# Reading mutations in a minibinder for a helix-turn-helix protein

The target, a helix-turn-helix domain containing protein from Thiotrichaceae: MKFAQPIPEEIRVTLQEMYMNHPTFRCRQRAQAILLSTRGFTLAELWSILDVRRDAISEWLDRWEHEGLLGLYDRPRSGCPRIYTEAEVALLKTLVDEEPRQIKTAQTKLADLTQKVASTSTLKRLLKKSSTTSGSGCVTH

The starting design, a 77-residue minibinder: QKSSKKSKYLDSILVKVIRELRHLDTMLRFRLIEAFSEGGPENYEETFRYYAKRESDYDDKEIEKALAIVRKVLASQ

The predicted pose of the binder on its target:
């Protein structure tokens, strides 16, 4: 028998606000499922109340157990926030190719050119996700 | 298994952050939680600025006020 564990008041209020006001329907459903589960509603009752598949409720409770509030979101896509266009990512690659050991220099130049600020960790992730083959094999010589 | 362990440690920090932000706009809090989910503890600030500004039309003053509170909470950990 699977239930969400008791939760702190601040989390409960946040779940109530998500259920009432979150713009994403699935987030509202998940918040309600968690709140009801902390009050002792069974998986079968939740399936019936929320009109969803039994495996969905079980999955939502598993995600809640492992991720807490973060588990209510459908999922982050692969790592990179969508703050940069493809053209801006290409610009980042060019800046890094010019000074490969100077990620802070690329960070500063990118911020000046795009008016968007990102951490060096974000920039490193963008370079990892993006093909850097052009940087290693297809330089503009 | 991706992202699997972002996890209960962040949840305890988020409780403290939500407590300190409890009087701010509810949507701004939702965007903050989303930012931690997508960007993690290292990248939540730029993710938050993106979603709060572009998706919810918050101005820079509101965004930076919220981030200042978050930084203060994280620094006390």
């Amino acid at each position: 028998m699977k239930f969400a564990q008791p939760i702190p008041e601040e989390i409960r209020v946040t779940l109530q606000e998500m259920y009432m006001n979150h713009p994403t329907f699935r987030c509202r459903q998940r918040a309600q499922a968690i709140l009801l589960s902390t009050r002792g509603f069974t998986l079968a009752e939740l399936w019936s109340i929320l009109d969803v598949r039994r495996d969905a409720i079980s999955e939502w409770l598993d995600r809640w157990e492992h991720e807490g509030l973060l588990g209510l979101y459908d999922r982050p896509r692969s790592g990179c926030p969508r703050i940069y266009t493809e053209a801006e990512v290409a610009l980042l690659k060019t800046l890094v190719d010019e000074e490969p050991r100077q990620i802070k220099t690329a960070q500063t130049k990118l911020a000046d050119l795009t008016q968007k600020v990102a951490s060096t960790s974000t920039l490193k992730r963008l370079l990892k996700k993006s093909s850097t083959t052009s940087g290693s094999g297809c330089v503009t010589h | 298994q991706k992202s699997s362990k972002k996890s209960k440690y962040l949840d305890s920090i988020l409780v403290k952050v939500i407590r300190e932000l409890r009087h701010l706009d509810t949507m701004l809090r939702f965007r903050l939680i989303e930012a931690f989910s997508e960007g993690g503890p290292e990248n939540y600030e730029e993710t938050f600025r993106y979603y709060a500004k572009r998706e919810s039309d918050y101005d820079d003053k509101e965004i930076e006020k919220a981030l200042a509170i978050v930084r203060k909470v994280l620094a006390s950990q």

At the outset, the binder's first helix lies against target Glu10, Ile11, Leu69 and Leu70. Its second helix meets target Glu17, Met18, Asn21, His22, Pro23, Tyr73 and Pro76. The following loop and third helix reach target Ile83, Ala118, Ser119 and Thr122.

All structures and outcomes here come from computation, not from binding measurements. Each candidate is made from the running best and compared with it, and mutated positions always belong to the binder.

## S7N, E34V, E42I and E46I

Problem: Ser7 grazes target His66 and Glu67, and Glu42 grazes target Ser119 and Ser121. Glu34 rests on target Tyr73, and Glu46 on target Ile83 and Ala118. What follows from Asn at 7 and branched hydrophobic residues for the glutamates?

Solution: The set is expected to hurt, and the starting design stays. No reliable binding pose emerges, so contacts cannot show which mutation matters.

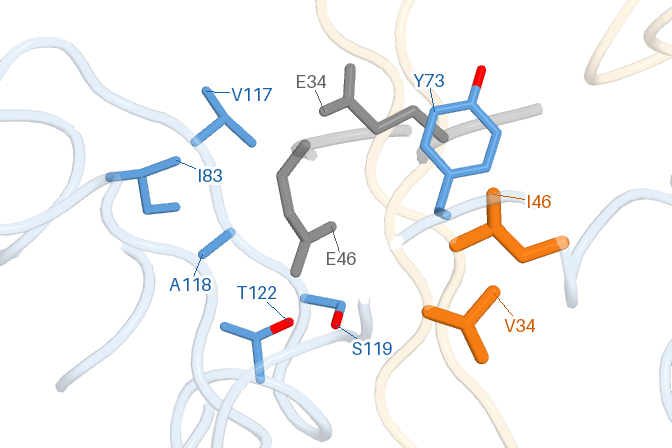
E46I and E34V are overlaid on the earlier pose near target Tyr73, Ile83 and Ala118, with old side chains gray, new ones orange and target residues blue. In every panel, a dashed line is a polar contact in that particular model; the text follows the consensus of the predictions, so the two can differ.

## L14A, F30N and E46D

Problem: Leu14 touches target Leu70, and Glu46 meets target Ile83 and Ala118. Phe30 lies against target Glu17, Met18, Asn21 and His22, with a backbone hydrogen bond to target Tyr73. How do smaller residues fare?

Solution: They are expected to hurt and are dropped. The model cannot place this binder with confidence, perhaps because Ala14 and Asn30 offer less hydrophobic surface.

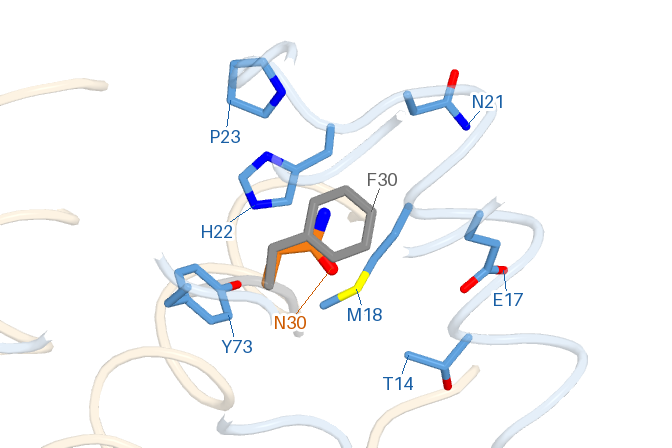
F30N is overlaid on the earlier pose beside target Met18, His22 and Tyr73.

## K8P, L14F and Y50K

Problem: Lys8 has no steady partner, Leu14 rests on target Leu70, and Tyr50 on target Ile83. What do proline, phenylalanine and lysine do here?

Solution: Little difference is expected, so the starting design remains. In a shifted pose, Phe14 keeps target Leu70, Pro8 brushes target His66, and Lys50 has no lasting contact. Binder Tyr9 gains target Trp64 and Gly68 while binder Leu10 loses target Leu70, so gains may offset losses.

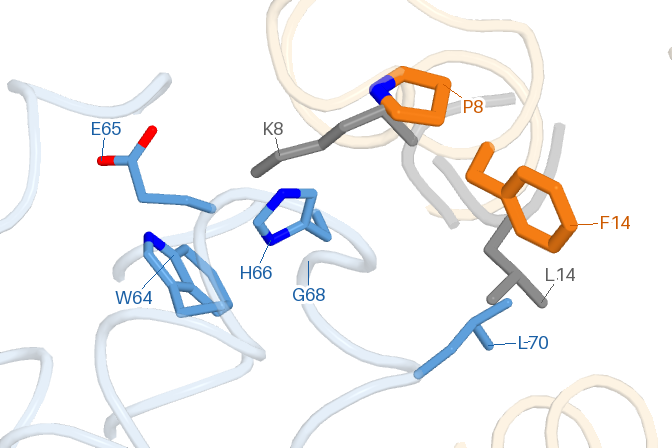
L14F and K8P appear with target His66, Gly68 and Leu70.

## D11N and N43G

Problem: Asp11 hydrogen-bonds to the backbone of target Leu69, and loop residue Asn43 to target Ser119 and Thr122. What happens when one loses its charge and the other its side chain?

Solution: The pair is expected to help and makes the new running best. Asn11 lies against target Glu67, where a neutral amide plausibly suits better than another negative charge. Gly43 only skims target Thr122, while binder Glu38 gains a hydrogen bond to the backbone of target Arg82.

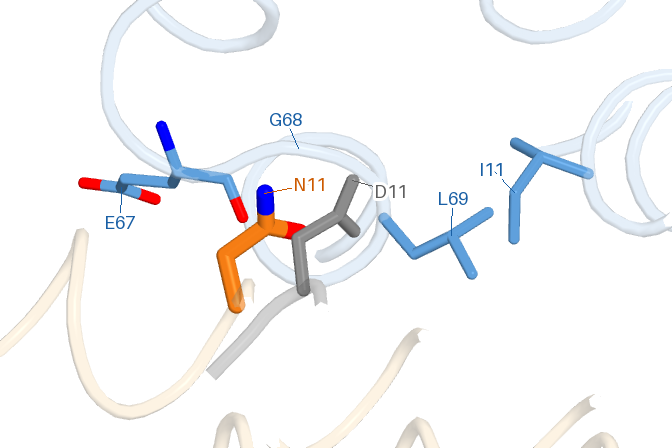
D11N is shown among target Ile11, Glu67, Gly68 and Leu69.

## S4R, T26R and G43M

Problem: Ser4 has no steady contact, Thr26 touches target Glu17, and Gly43 skims target Thr122. What comes of lengthening all three?

Solution: This candidate is expected to help and is carried forward. Arg4 reaches target His66, and Arg26 keeps target Glu17 while hydrogen-bonding to target Asn21. Met43 settles against target Pro81, Ile83, Thr122 and Leu126, a largely nonpolar patch suited to its flexible hydrophobic chain. Any of these could contribute.

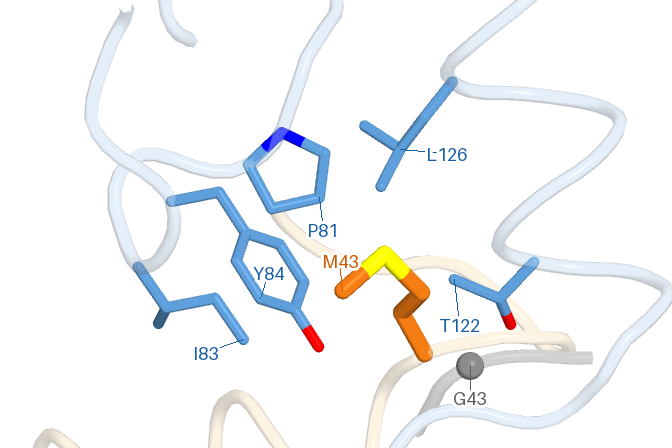
G43M is shown with target Pro81, Ile83, Thr122 and Leu126.

## I18V, F30A and E46P

Problem: Ile18 lightly touches target Ile11, Thr14 and Leu69, and Phe30 covers the patch around target Met18. Glu46 now meets target Ala118 and the backbone of Ser119. How does the binder take valine, alanine and proline?

Solution: The combination is expected to hurt badly and is discarded. It has no dependable pose. Alanine may leave the ring's space empty, and proline may distort the third helix.

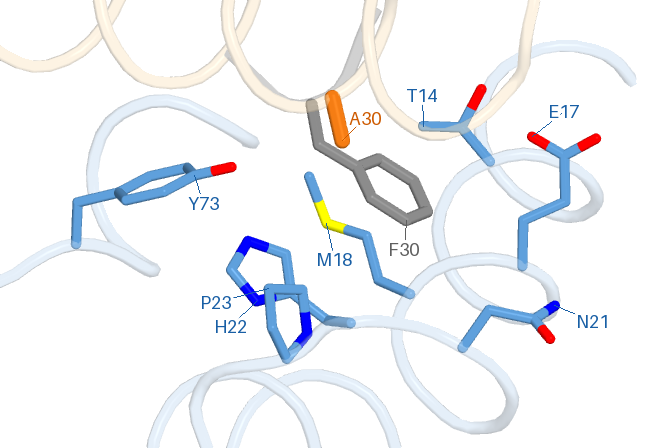
F30A is overlaid on the earlier pose near target Met18, Asn21 and His22.

## K8S, F30L, E42R and E46R

Problem: Lys8 grazes target His66, and Phe30 sits by target Met18 and His22. Glu42 forms a salt bridge with target Arg125, and Glu46 hydrogen-bonds to target Ser119. What is the effect of serine, leucine and two charge reversals?

Solution: These mutations are expected to hurt greatly, and none is kept. The pose becomes uncertain. Arg42 might repel target Arg125, and leucine, though hydrophobic, may not replace a broad, flat ring.

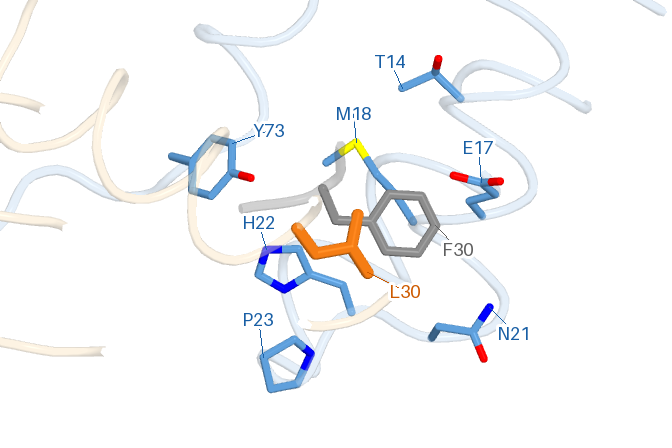
F30L appears with target Glu17, Met18, His22 and Tyr73.

## E34M, E38I and E42M

Problem: Glu34 leans on target Tyr73. Glu38 touches target Pro76 and Pro81 and pairs with target Arg82, while Glu42 pairs with target Arg125. What if all three turn hydrophobic?

Solution: The running best stands, as this is expected to hurt severely. No trustworthy pose is found. Losing polar partners for both target arginines at once is a possible cause.

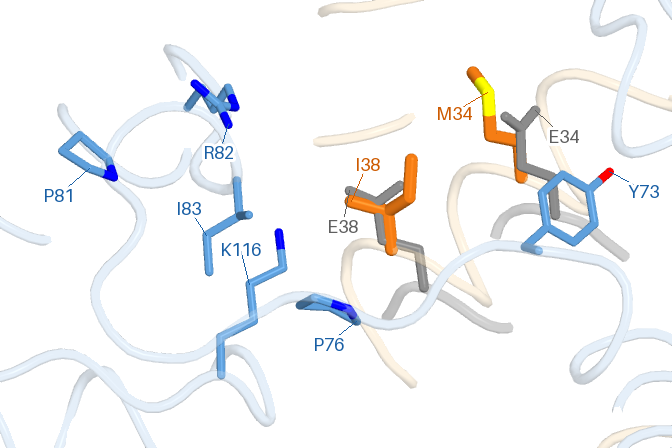
E38I and E34M are shown near target Tyr73, Pro76 and Arg82.

## K6R, L14M, F30S and I33V

Problem: Lys6 has no steady partner, and Leu14 touches target Leu69 and Leu70. Phe30 and Ile33 share target Met18 and Tyr73, with Ile33 also on target Leu69. How do three conservative swaps and a serine fare?

Solution: They are expected to hurt badly and are set aside. The binder's placement is unresolved. Shrinking positions 30 and 33, a helical turn apart, probably thins a shared hydrophobic surface.

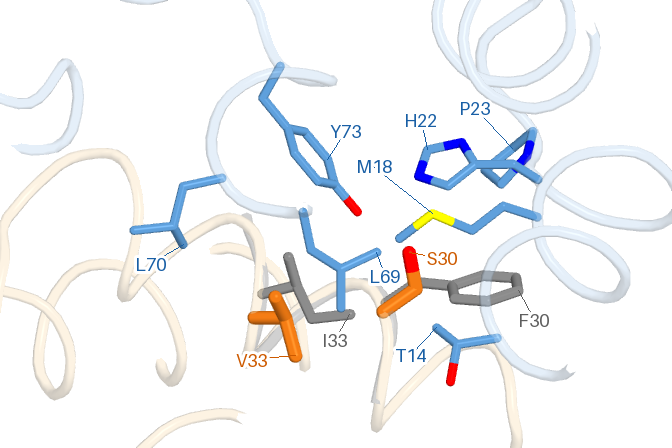
F30S and I33V are overlaid on the earlier pose by target Met18, Leu69 and Tyr73.

## L14F, R19L and E46A

Problem: Leu14 rests on target Leu69 and Leu70, Arg19 forms a salt bridge with target Glu10, and Glu46 meets target Ala118 and Ser119. What results from a ring at 14 and two fewer charged side chains?

Solution: The candidate is expected to hurt and is not kept. The pose moves, Phe14 retains only target Leu70, and Leu19 and Ala46 have no steady partners. Binder Arg26 also loses its hydrogen bond to target Asn21. Since L14F earlier appeared in a neutral candidate, the lost polar contacts seem the likelier cause.

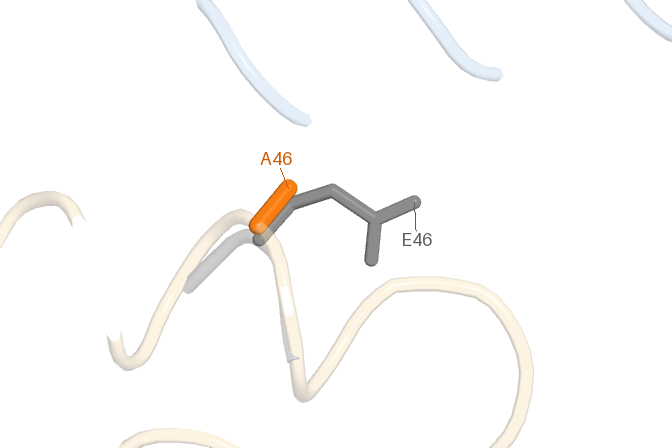
E46A is shown with the old binder overlaid on the new pose and no target residue near enough to draw.

## E34V, G39F and E42Q

Problem: Glu34 touches target Tyr73, Gly39 grazes target Pro81, and Glu42 pairs with target Arg125. What do valine, phenylalanine and glutamine bring?

Solution: Together they are expected to hurt greatly, leaving the running best in place. No convincing pose appears. A ring may not fit where glycine sat, and glutamine cannot form the salt bridge.

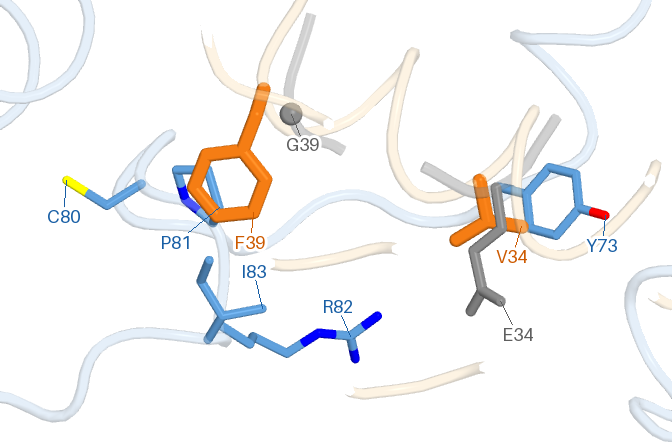
E34V and G39F are overlaid on the earlier pose near target Tyr73 and Pro81.

## R22P, R29K and E38Q

Problem: Loop residue Arg22 has no steady contact, and Arg29 pairs with target Glu17. Glu38 touches target Pro76 and Pro81 and forms a salt bridge with target Arg82. How do proline, lysine and glutamine compare?

Solution: This set is expected to help and becomes the running best. Lys29 keeps the salt bridge and adds a hydrogen bond to target Thr14. Gln38 gives up target Arg82 and hydrogen-bonds to the backbone of target Asp74, so that salt bridge appears dispensable. Pro22 makes no steady contact but may stiffen the loop.

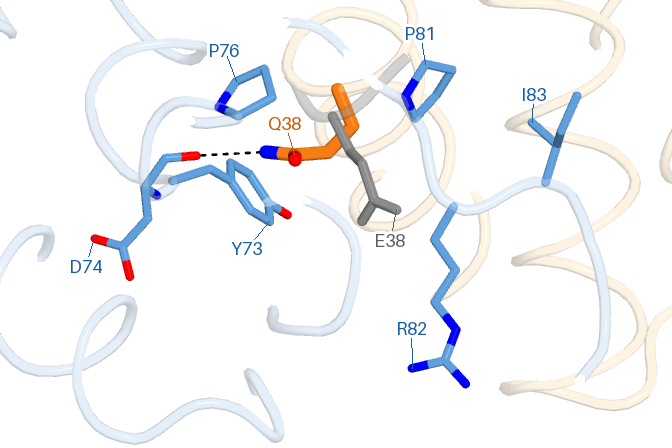
E38Q appears with target Asp74, Pro76 and Arg82.

## Q1S, S7A, K8R and R54A

Problem: Gln1 and Arg54 lack steady partners, Ser7 touches target Glu67, and Lys8 touches target His66. What happens with three smaller residues and an arginine at 8?

Solution: The mutations are expected to help, and all are adopted. The pose shifts, with Ser1 grazing target Glu65 and Ala7 skimming target Trp64 through Gly68, while Arg8 and Ala54 have no steady contacts. Binder Ser3 gains target His66, and binder Arg4 moves to target Gln5 and Glu65. The new residues touch little, so the benefit may be indirect.

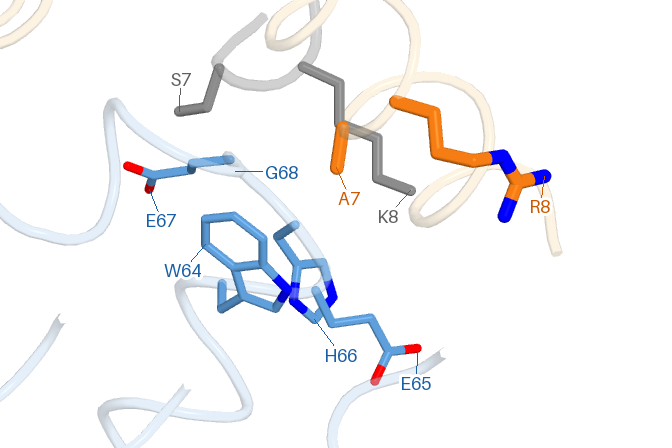
S7A and K8R are shown near target Glu65, His66 and Glu67, with the old binder overlaid on the new pose.

## F30L, I33T and Q38N

Problem: Phe30 spans target Glu17, Met18 and Asn21 through Pro23. Ile33 rests on target Leu69 and Tyr73, and Gln38 bonds to the backbone of target Asp74. What follows from trimming each?

Solution: Trimming is expected to hurt severely, so the running best stays. The model settles on no clear pose. Every Phe30 replacement so far shares this result, suggesting that the ring matters, though it is never mutated alone.

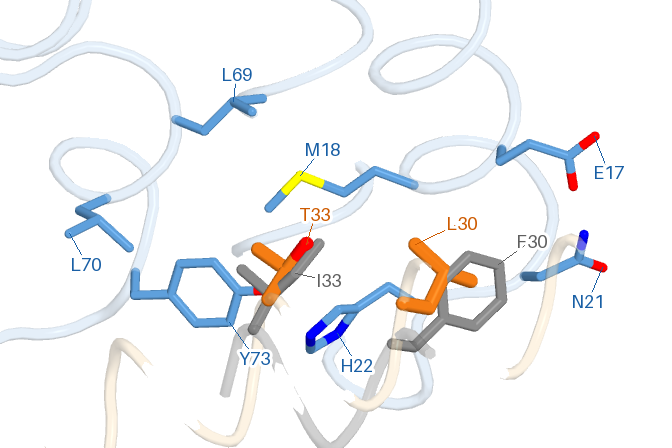
F30L and I33T appear with target Met18, His22, Leu69 and Tyr73.

## R26N, E34M, M43N and T47H

Problem: Arg26 touches target Asn21, Glu34 target Tyr73, and Met43 now target Thr85, while Thr47 has no steady partner. How do two asparagines, a methionine and a histidine fare?

Solution: They are expected to hurt and are left behind. In a shifted pose, Asn26 hydrogen-bonds to target Glu17 and Asn21, Met34 touches target Tyr73 and Ser136, and His47 meets target Glu86. Asn43 has no steady contact, and binder Arg4 leaves target Gln5 and Glu65 for His66. These losses may outweigh the gains.

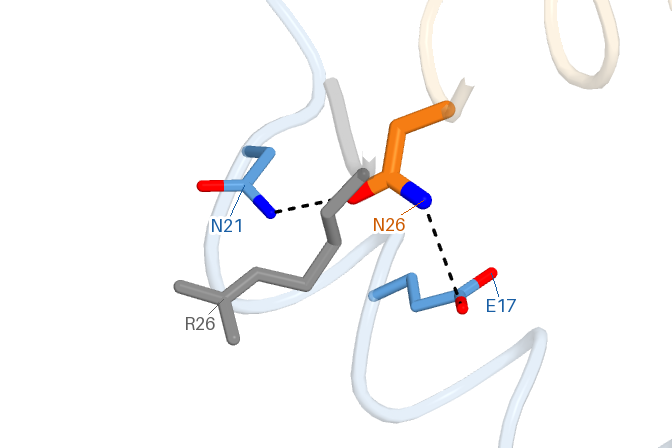
R26N is shown beside target Glu17 and Asn21.

## F36G and E46D

Problem: Phe36 only grazes target Leu70, and Glu46 now just brushes target Ala87. What do glycine and aspartate do?

Solution: The pair is expected to hurt and is not adopted. The pose shifts, Gly36 still grazes target Leu70, and Asp46 touches target Ala118 and hydrogen-bonds to target Ser119 and Thr122. Binder Arg4 again leaves target Glu65. The added bonds do not explain the outcome, but glycine may weaken the second helix and the binder's own packing.

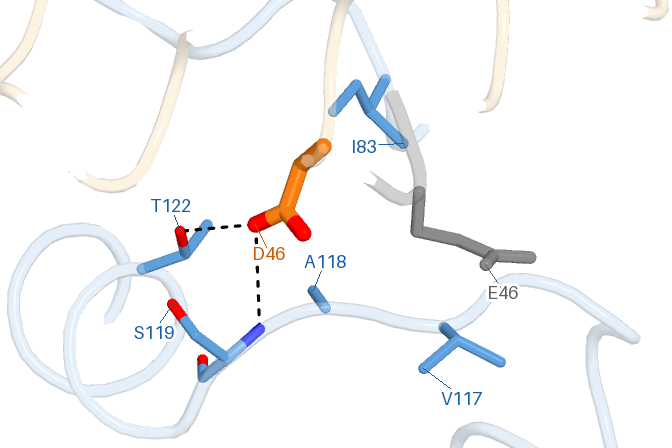
E46D is shown near target Ala118, Ser119 and Thr122, with the old binder overlaid on the new pose.

## What this target wants from a binder

The overall best is the candidate that adds Q1S, S7A, K8R and R54A: SKSRKKARYLNSILVKVIRELPHLDRMLKFRLIEAFSQGGPEMYEETFRYYAKAESDYDDKEIEKALAIVRKVLASQ

It also carries S4R, D11N, R22P, T26R, R29K, E38Q and methionine at 43. Its modelled interface is confident, and it is predicted to be far better than the start.

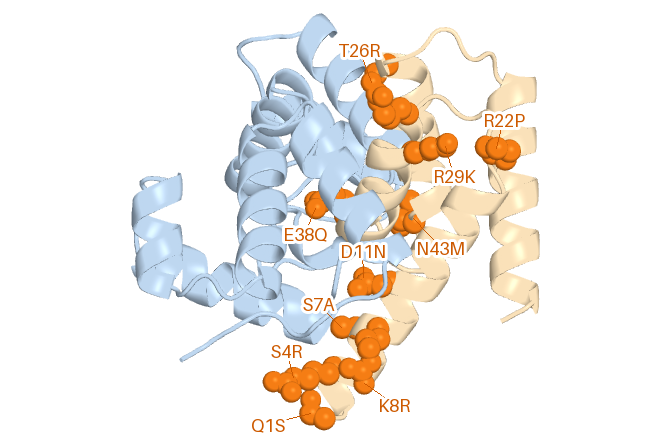
The final complex has the target in pale blue, the binder in pale orange, and side chains that differ from the start as orange spheres.

The predictions favor a hydrophobic center: an aromatic ring at binder position 30 against target Met18 through Pro23, with binder Leu14 and Ile33 over target Leu69, Leu70 and Tyr73. Around it, they favor neutral amides at binder 11 and 38, bonding to the backbones of target Leu69 and Asp74, with binder Ser37 bonding to that of target Leu70. Arginines at binder 4 and 19 suit target Glu65 and Glu10, and long side chains at binder 26 and 43 reach target Asn21 and Thr85.

They disfavor shrinking binder Phe30 or Ile33, putting glycine at 36, and stripping several polar contacts together. Every candidate replacing binder Glu34, Glu42 or Glu46 is also expected to hurt, although the last two have no steady contact in the final pose. Since mutations always come in groups, these preferences are inferences rather than isolated effects.